The target was an ABM domain-containing protein.

Target sequence: MAEHYASGVWQVKLGNDDEFVERWKEFLQWSRENYPAMVVAKLLRDSGTAGHYISFSEWTDEASRNAWKQQPEFKARIGACVALCEDMRGADYELAATV

Starting nanobody (VHH), numbered sequentially along the chain: QVQLQESGGGLVQPGGSLRLSCAASGFDINDHMMYWVRQAPEKGLEWVSTIYSQYGLTYYKDSVKGRFTVSRDNAKNTLYLQMNSLKPEDAAQYYCAKRGDIGYGFGVSDLSSLYRGQGTQVTVSS

All structures and binding outcomes described here were computed, and none was measured.

The first trial made p.His32Tyr and p.Met33Leu in CDR1 of the starting nanobody, the initial template. His32 had rested against target Arg89, and Met33 against target Val82, Asp87 and Met88. The pair was predicted to underperform the template by a wide margin. No reliable pose emerged. Branched leucine may have lacked methionine's reach, but the two edits were not tested separately.

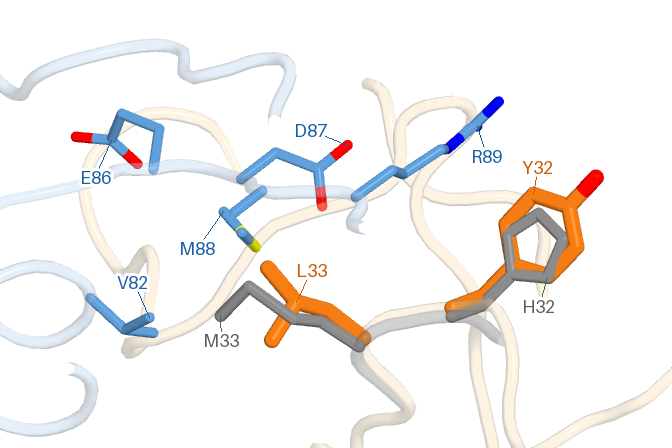
The p.Met33Leu and p.His32Tyr variant is laid onto the earlier pose, with old side chains gray, new ones orange, and target Val82, Glu86, Asp87, Met88 and Arg89 blue. The close-ups each come from a single predicted structure, whose polar contacts are dashed; only those that persist from model to model count as bonds in the text.

The second trial combined p.Asp31Gln with p.Gly56Trp. Asp31 had grazed target Arg89, while the backbone of Gly56, in CDR2, had hydrogen-bonded to target Lys75. The edits were expected to weaken the complex and were dropped. Gln31 still grazed Arg89, and Trp56 kept the backbone bond while adding packing against Lys75, so the contacts did not explain the decline.

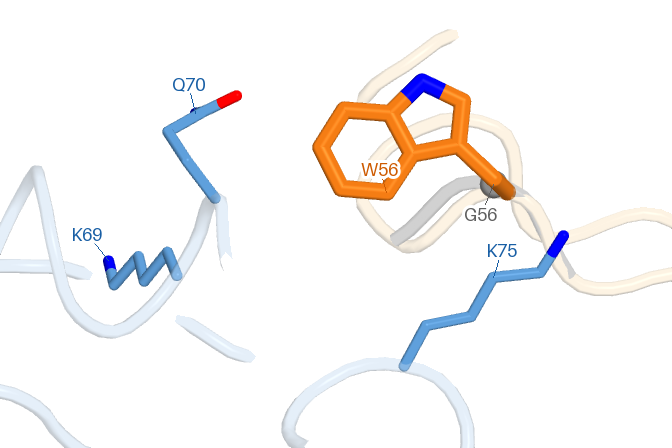
The p.Gly56Trp edit is shown beside target Lys69, Gln70 and Lys75.

The third trial made p.Tyr52Glu in CDR2. Tyr52 had packed against target Met88 and hydrogen-bonded to the target backbone at Met88 and Gly90. The edit appeared to impair predicted binding severely. The variant could not be placed with confidence, probably because a charged carboxylate was a poor replacement for a ring lying against nonpolar methionine.

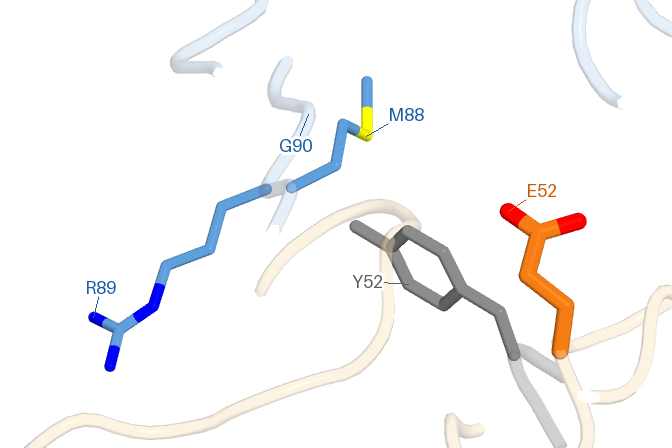
The p.Tyr52Glu edit is shown with target Met88, Arg89 and Gly90.

The fourth trial paired p.Gln54Ser in CDR2 with p.Asp101Phe in CDR3. Gln54 had brushed target Gly90, and Asp101 had formed a salt bridge with target Arg89. Given these edits, binding was expected to diminish, and the template stood. Neither new residue held a steady contact. Serine may have been too short and phenylalanine could not pair with a charge, though either loss could have been responsible.

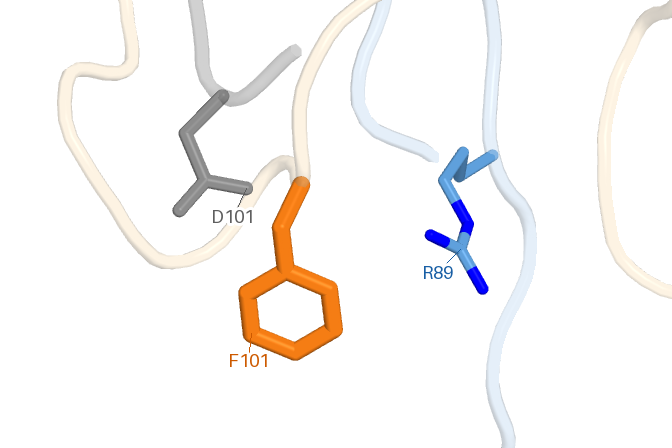
The p.Asp101Phe edit is shown beside target Arg89.

The fifth trial made p.Leu57Asn in CDR2, where leucine had lain against Gly79 and Val82 on a target helix. Compared with the template, the edit produced far looser predicted binding. No dependable pose was found. Asparagine is close to leucine in size but polar, which suggested that this patch of helix needed a hydrophobic partner.

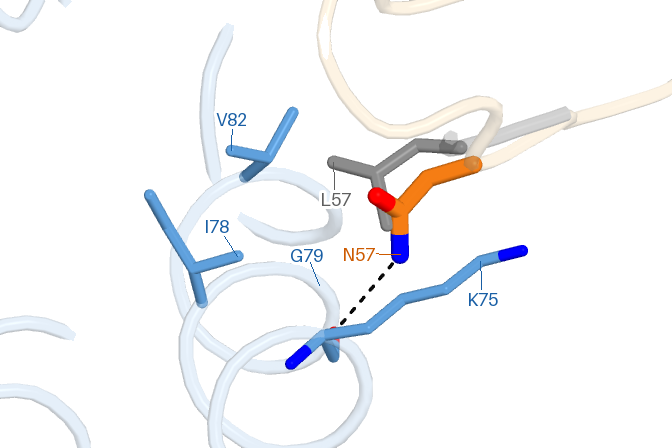
The p.Leu57Asn edit is shown with target Lys75, Ile78, Gly79 and Val82.

The sixth trial combined p.Tyr52Leu with p.Arg99Tyr. Tyr52 had engaged target Met88 and Gly90. Arg99, in CDR3, had packed against target Asp87 and held target Glu86 by a salt bridge and a hydrogen bond to its backbone. With these edits, the modelled complex seemed more tightly bound, and the variant became the template.

The pose shifted, with Leu52 against target Val82 and Met88 and Tyr99 against Glu86. Binder His32 gained a hydrogen bond to Asp87, binder Met33 traded Met88 for target Cys85 and Glu86, and binder Asp101 lost its salt bridge. Leucine plausibly suited the nonpolar patch as glutamate had not, although the gain could not be assigned to either edit alone.

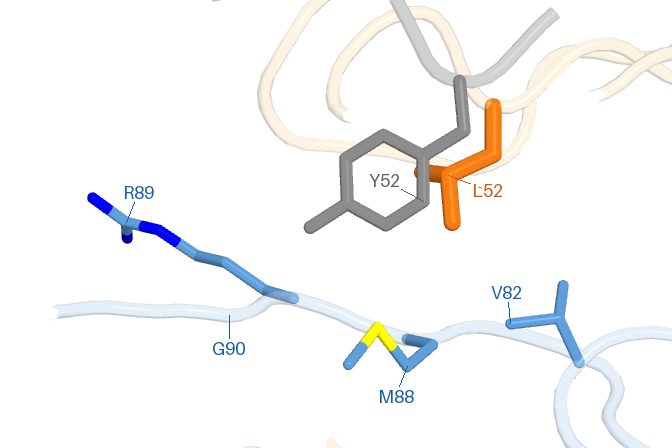
The p.Tyr52Leu edit is shown with target Val82, Met88, Arg89 and Gly90.

The seventh trial made p.Gln54Asn and p.Gly107Val. In the template, Gln54 lay against target Gly90 and hydrogen-bonded to its backbone, while the backbone of Gly107, in CDR3, bonded to target Glu86. This set was predicted to fall far short of the template. It gave no trustworthy pose. The shorter amide may have failed to reach, or valine may have strained a loop that relied on glycine's flexibility.

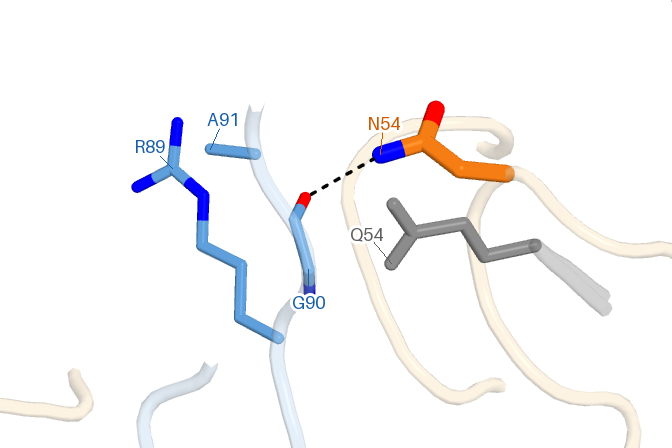
The p.Gln54Asn edit is shown beside target Arg89, Gly90 and Ala91.

The eighth trial made p.Gly107Lys alone, replacing the same glycine that bonded to target Glu86. The edit was expected to weaken the complex greatly. Again the binder could not be placed reliably. Since even a positive side chain near the glutamate fared badly, the position probably needed glycine's small size or backbone freedom, which also fitted the valine result.

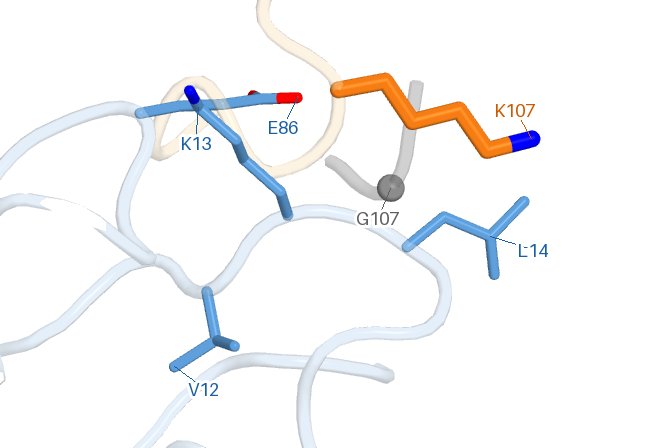
The p.Gly107Lys variant is laid onto the earlier pose, near target Val12, Lys13, Leu14 and Glu86.

The ninth trial paired p.Asp31Gly with p.Tyr55Phe. In the template, Asp31 packed against target Arg89 and formed a salt bridge with it, and Tyr55, in CDR2, sat among target Phe74, Ile78 and Met88. The edits appeared to impair computed binding badly and were dropped.

Phe55 kept the same partners, but Gly31 only skimmed target Met88, Arg89 and Gly90. The pose moved, binder His32 and Met33 lost their hydrogen bonds to target Asp87, and Met33 left target Cys85. This hinted at a loosened CDR1, without excluding a role for the missing tyrosine hydroxyl.

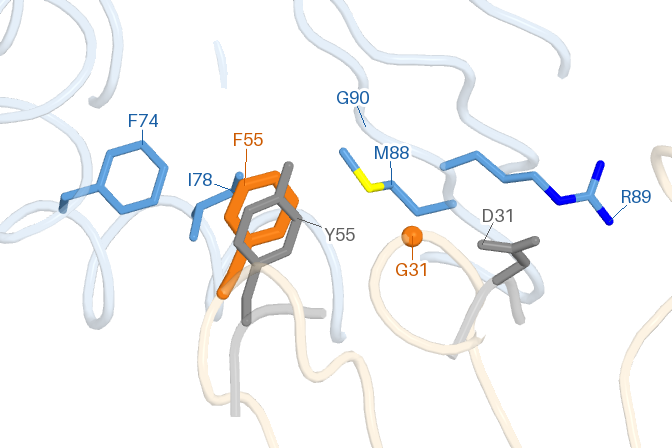
The p.Tyr55Phe and p.Asp31Gly edits are shown with target Phe74, Ile78, Met88, Arg89 and Gly90.

The tenth trial combined p.Gly56Asp with p.Tyr104Arg. Gly56 had bonded through its backbone to target Lys75, and Tyr104, in CDR3, had lightly touched target Gln11 and Glu86. Given these edits, binding was expected to improve, and both were carried forward. Asp56 kept the backbone bond, while Arg104 had no stable contact. Charge complementarity with Lys75 or Glu86 may have helped at a distance, but no new contact accounted for the gain.

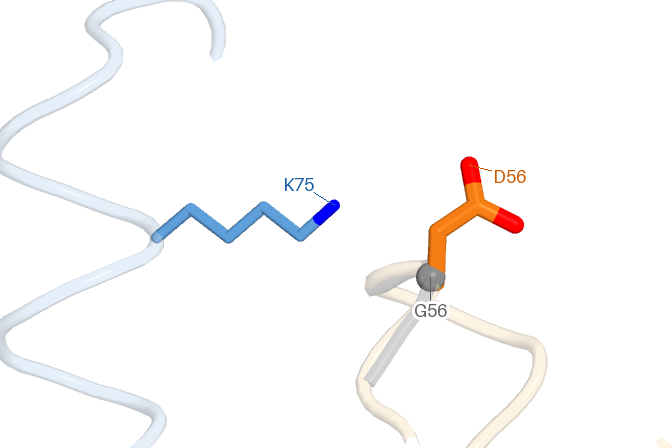
The p.Gly56Asp edit is shown beside target Lys75.

The eleventh trial applied p.His32Tyr and p.Met33Leu to this template. His32 by then only grazed target Asp87, while Met33 spanned target Val82 and Cys85 through Met88, its backbone hydrogen-bonding to Asp87. Compared with the template, the pair produced much looser predicted binding. Tyr32 met target Arg89, but Leu33 kept only packing against Asp87, and binder Leu52 lost Met88. The shrunken contact supported a need for methionine's length and flexibility, though the edits again came together.

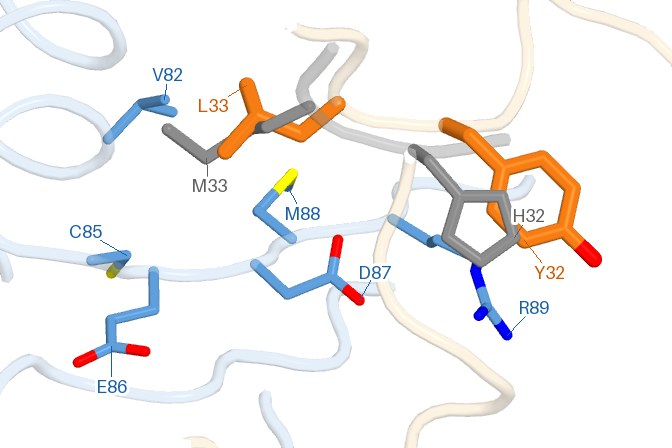
The p.Met33Leu and p.His32Tyr edits are shown with target Val82 and Cys85 through Arg89.

The twelfth trial made p.Phe106Arg in CDR3, where the ring had leaned on target Gln11. With this edit, the modelled complex seemed more tightly bound, and the variant became the template. Arg106 made no steady contact, but binder Ile102 gained packing against target Val9 and Met88. The benefit was probably indirect, arising from a resettled loop or from added positive charge near acidic target residues.

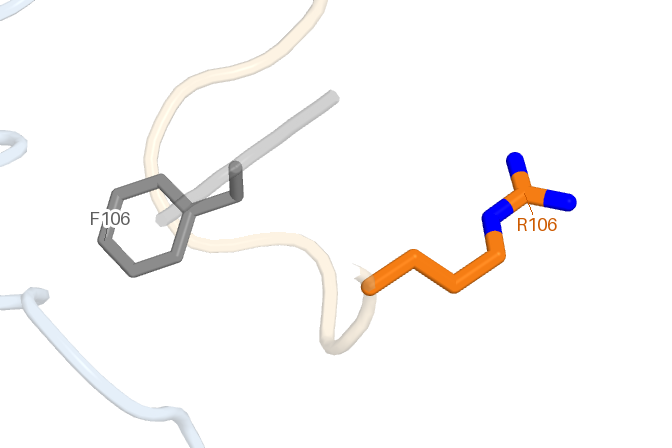
The p.Phe106Arg edit is shown with the old binder laid onto the new pose and no target residue close enough to draw.

The thirteenth trial made p.Tyr99Ile, replacing the ring that lay against target Glu86. The edit was predicted to roughly match the template and was not kept. Ile99 packed against Glu86 and target Asp87, and binder Val108 reached target Lys13. However, binder Met33 lost target Met88, and binder Ile102 lost target Val9 and Asp87. The gains and losses may have cancelled.

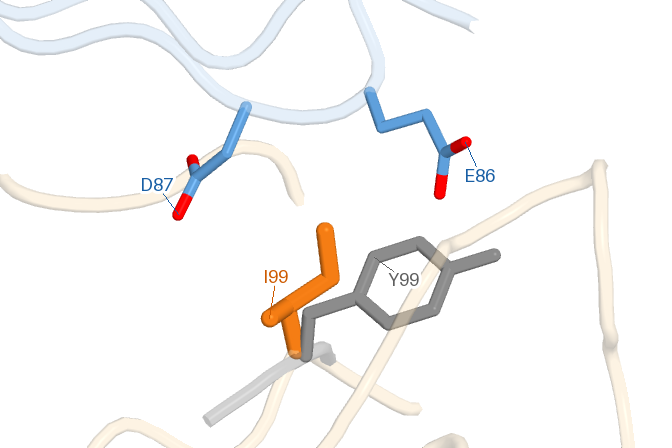
The p.Tyr99Ile edit is shown beside target Glu86 and Asp87.

The fourteenth trial made p.Asp31Gln alone, at a residue that had rested against target Arg89. It was expected to leave the complex about as strong, so the template stood. Gln31 hydrogen-bonded to Arg89 through its backbone, and binder Met33 lost target Met88. A negative charge here therefore seemed dispensable. This cast suspicion on Trp56 in the second trial, although that template had differed.

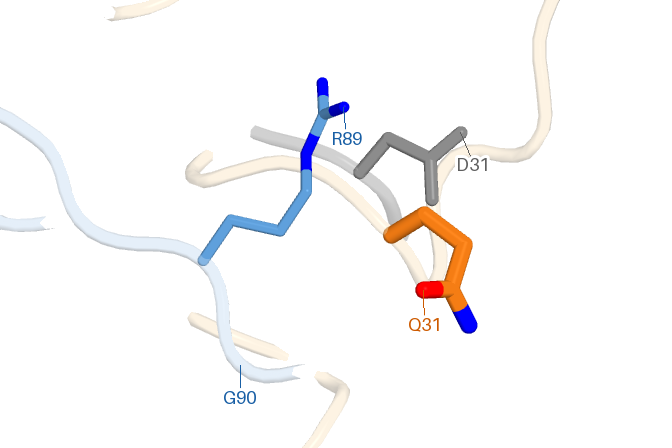
The p.Asp31Gln edit is shown beside target Arg89 and Gly90.

The fifteenth trial combined p.Gln54Tyr and p.Tyr59Leu in CDR2. Gln54 had packed against and bonded to target Gly90. Tyr59 had hydrogen-bonded to the backbone of target Gly79 and covered target Val82 and Ala83. The edits appeared to impair predicted binding sharply.

Tyr54 packed against target Met88, Gly90 and Ala91 and bonded to target Asp92 and the Ala91 backbone, and CDR1 also gained contacts. Leu59, however, kept only Ala83, and binder Leu57 lost target Lys75. The lost hold on the helix may have outweighed the additions along the strand, but neither edit was isolated.

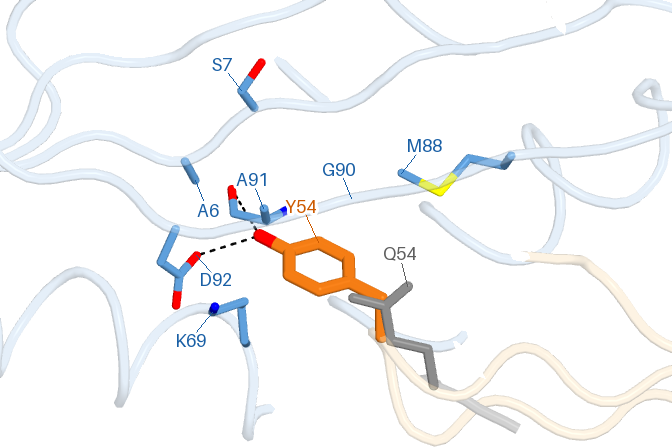
The p.Gln54Tyr edit is shown among target residues including Met88, Gly90, Ala91 and Asp92.

The sixteenth trial paired p.His32Asp with p.Ile102Phe. His32 had brushed target Asp87, and Ile102 had packed against target Val9, Asp87 and Met88. Given these edits, binding was expected to diminish, and neither was kept. Both new residues lacked a steady contact. Asp32 may have been repelled by Asp87, or the rigid ring may not have fitted where isoleucine had.

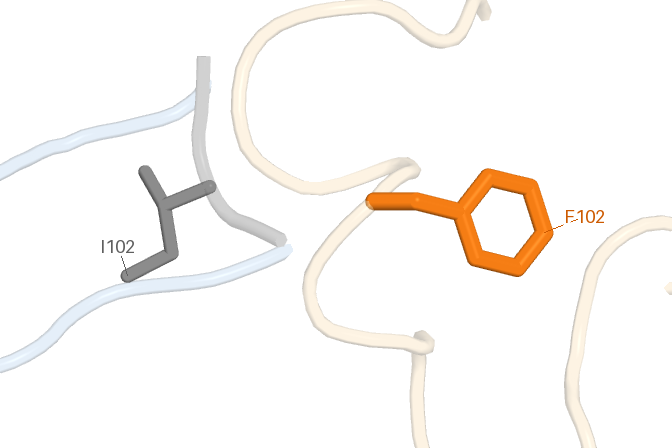
The p.Ile102Phe edit is shown with the old binder overlaid on the new pose and no target residue near enough to draw.

The seventeenth trial made p.Asp31Trp and p.Ile102Ala. Asp31 had touched target Arg89, and Ile102 had touched target Val9, Asp87 and Met88. Compared with the template, the pair produced about equivalent predicted binding and was not adopted. Trp31 lay against Arg89, while Ala102 had no lasting contact. The isoleucine's packing thus seemed inessential, unless tryptophan had compensated for its loss.

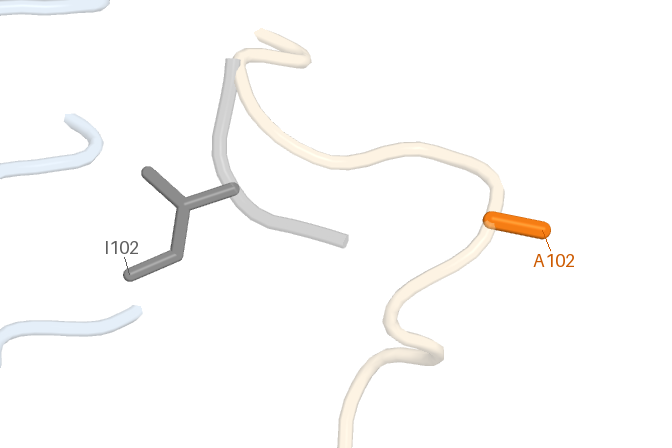
The p.Ile102Ala edit is shown with the old binder laid onto the new pose and no target residue within drawing range.

The eighteenth trial combined p.Met33Tyr with p.Ile102His. Met33 had covered target Val82, Glu86, Asp87 and Met88, with a backbone bond to Asp87, and Ile102 had met target Val9, Asp87 and Met88. With these edits, the modelled complex seemed far more loosely bound. No convincing pose remained. A rigid ring at the central position 33 was a plausible cause, though histidine may have contributed.

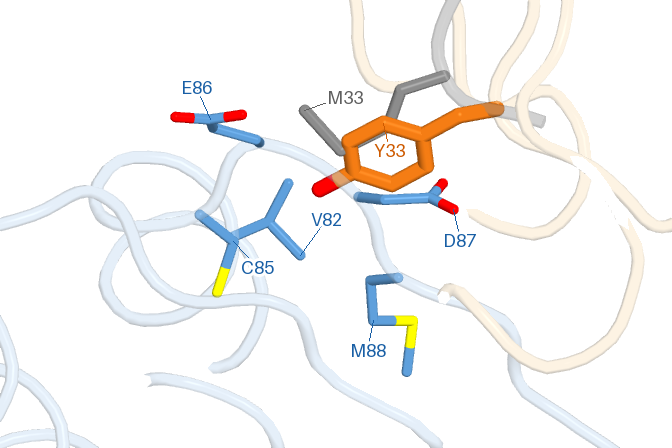
The p.Met33Tyr edit is shown with target Val82, Cys85, Glu86, Asp87 and Met88.

The best design came from the twelfth trial and carried p.Tyr52Leu, p.Gly56Asp, p.Arg99Tyr, p.Tyr104Arg and p.Phe106Arg. It was predicted to bind far better than the starting nanobody, through a confidently modelled interface.

Final sequence: QVQLQESGGGLVQPGGSLRLSCAASGFDINDHMMYWVRQAPEKGLEWVSTILSQYDLTYYKDSVKGRFTVSRDNAKNTLYLQMNSLKPEDAAQYYCAKYGDIGRGRGVSDLSSLYRGQGTQVTVSS

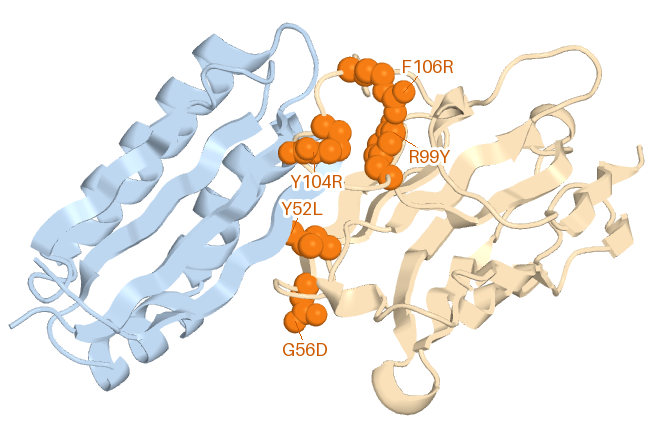
The whole final complex is shown with the target pale blue, the binder pale orange and the side chains that differ from the start as orange spheres.

Overall, the predictions favored a binder that covered the nonpolar surface formed by target Phe74, Ile78, Gly79, Val82, Ala83 and Met88 while hydrogen-bonding to the adjoining backbone. On the binder, that meant a flexible methionine at 33, leucines at 52 and 57, and tyrosines at 55 and 59. Binder Tyr35, Gln54 and Tyr59 bonded to the target backbone at Glu86, Gly90 and Gly79, respectively. Binder Ser109 also bonded to Glu86, though it and Tyr35 were never varied.

Elsewhere on the binder, the predictions accepted tyrosine or isoleucine at 99 and aspartate, glutamine or, in a paired edit, tryptophan at 31. They favored arginine at 106, and Asp56 together with Arg104, although neither arginine held a steady contact. They argued most clearly against glutamate at 52, asparagine at 57 and replacing Gly107. On paired evidence only, they also discouraged changing Met33 or Tyr59, shortening Gln54, placing glycine at 31, and adding rings at 56 or 102. Extra contacts alone did not ensure better predicted binding, particularly when the hold on the target helix was reduced.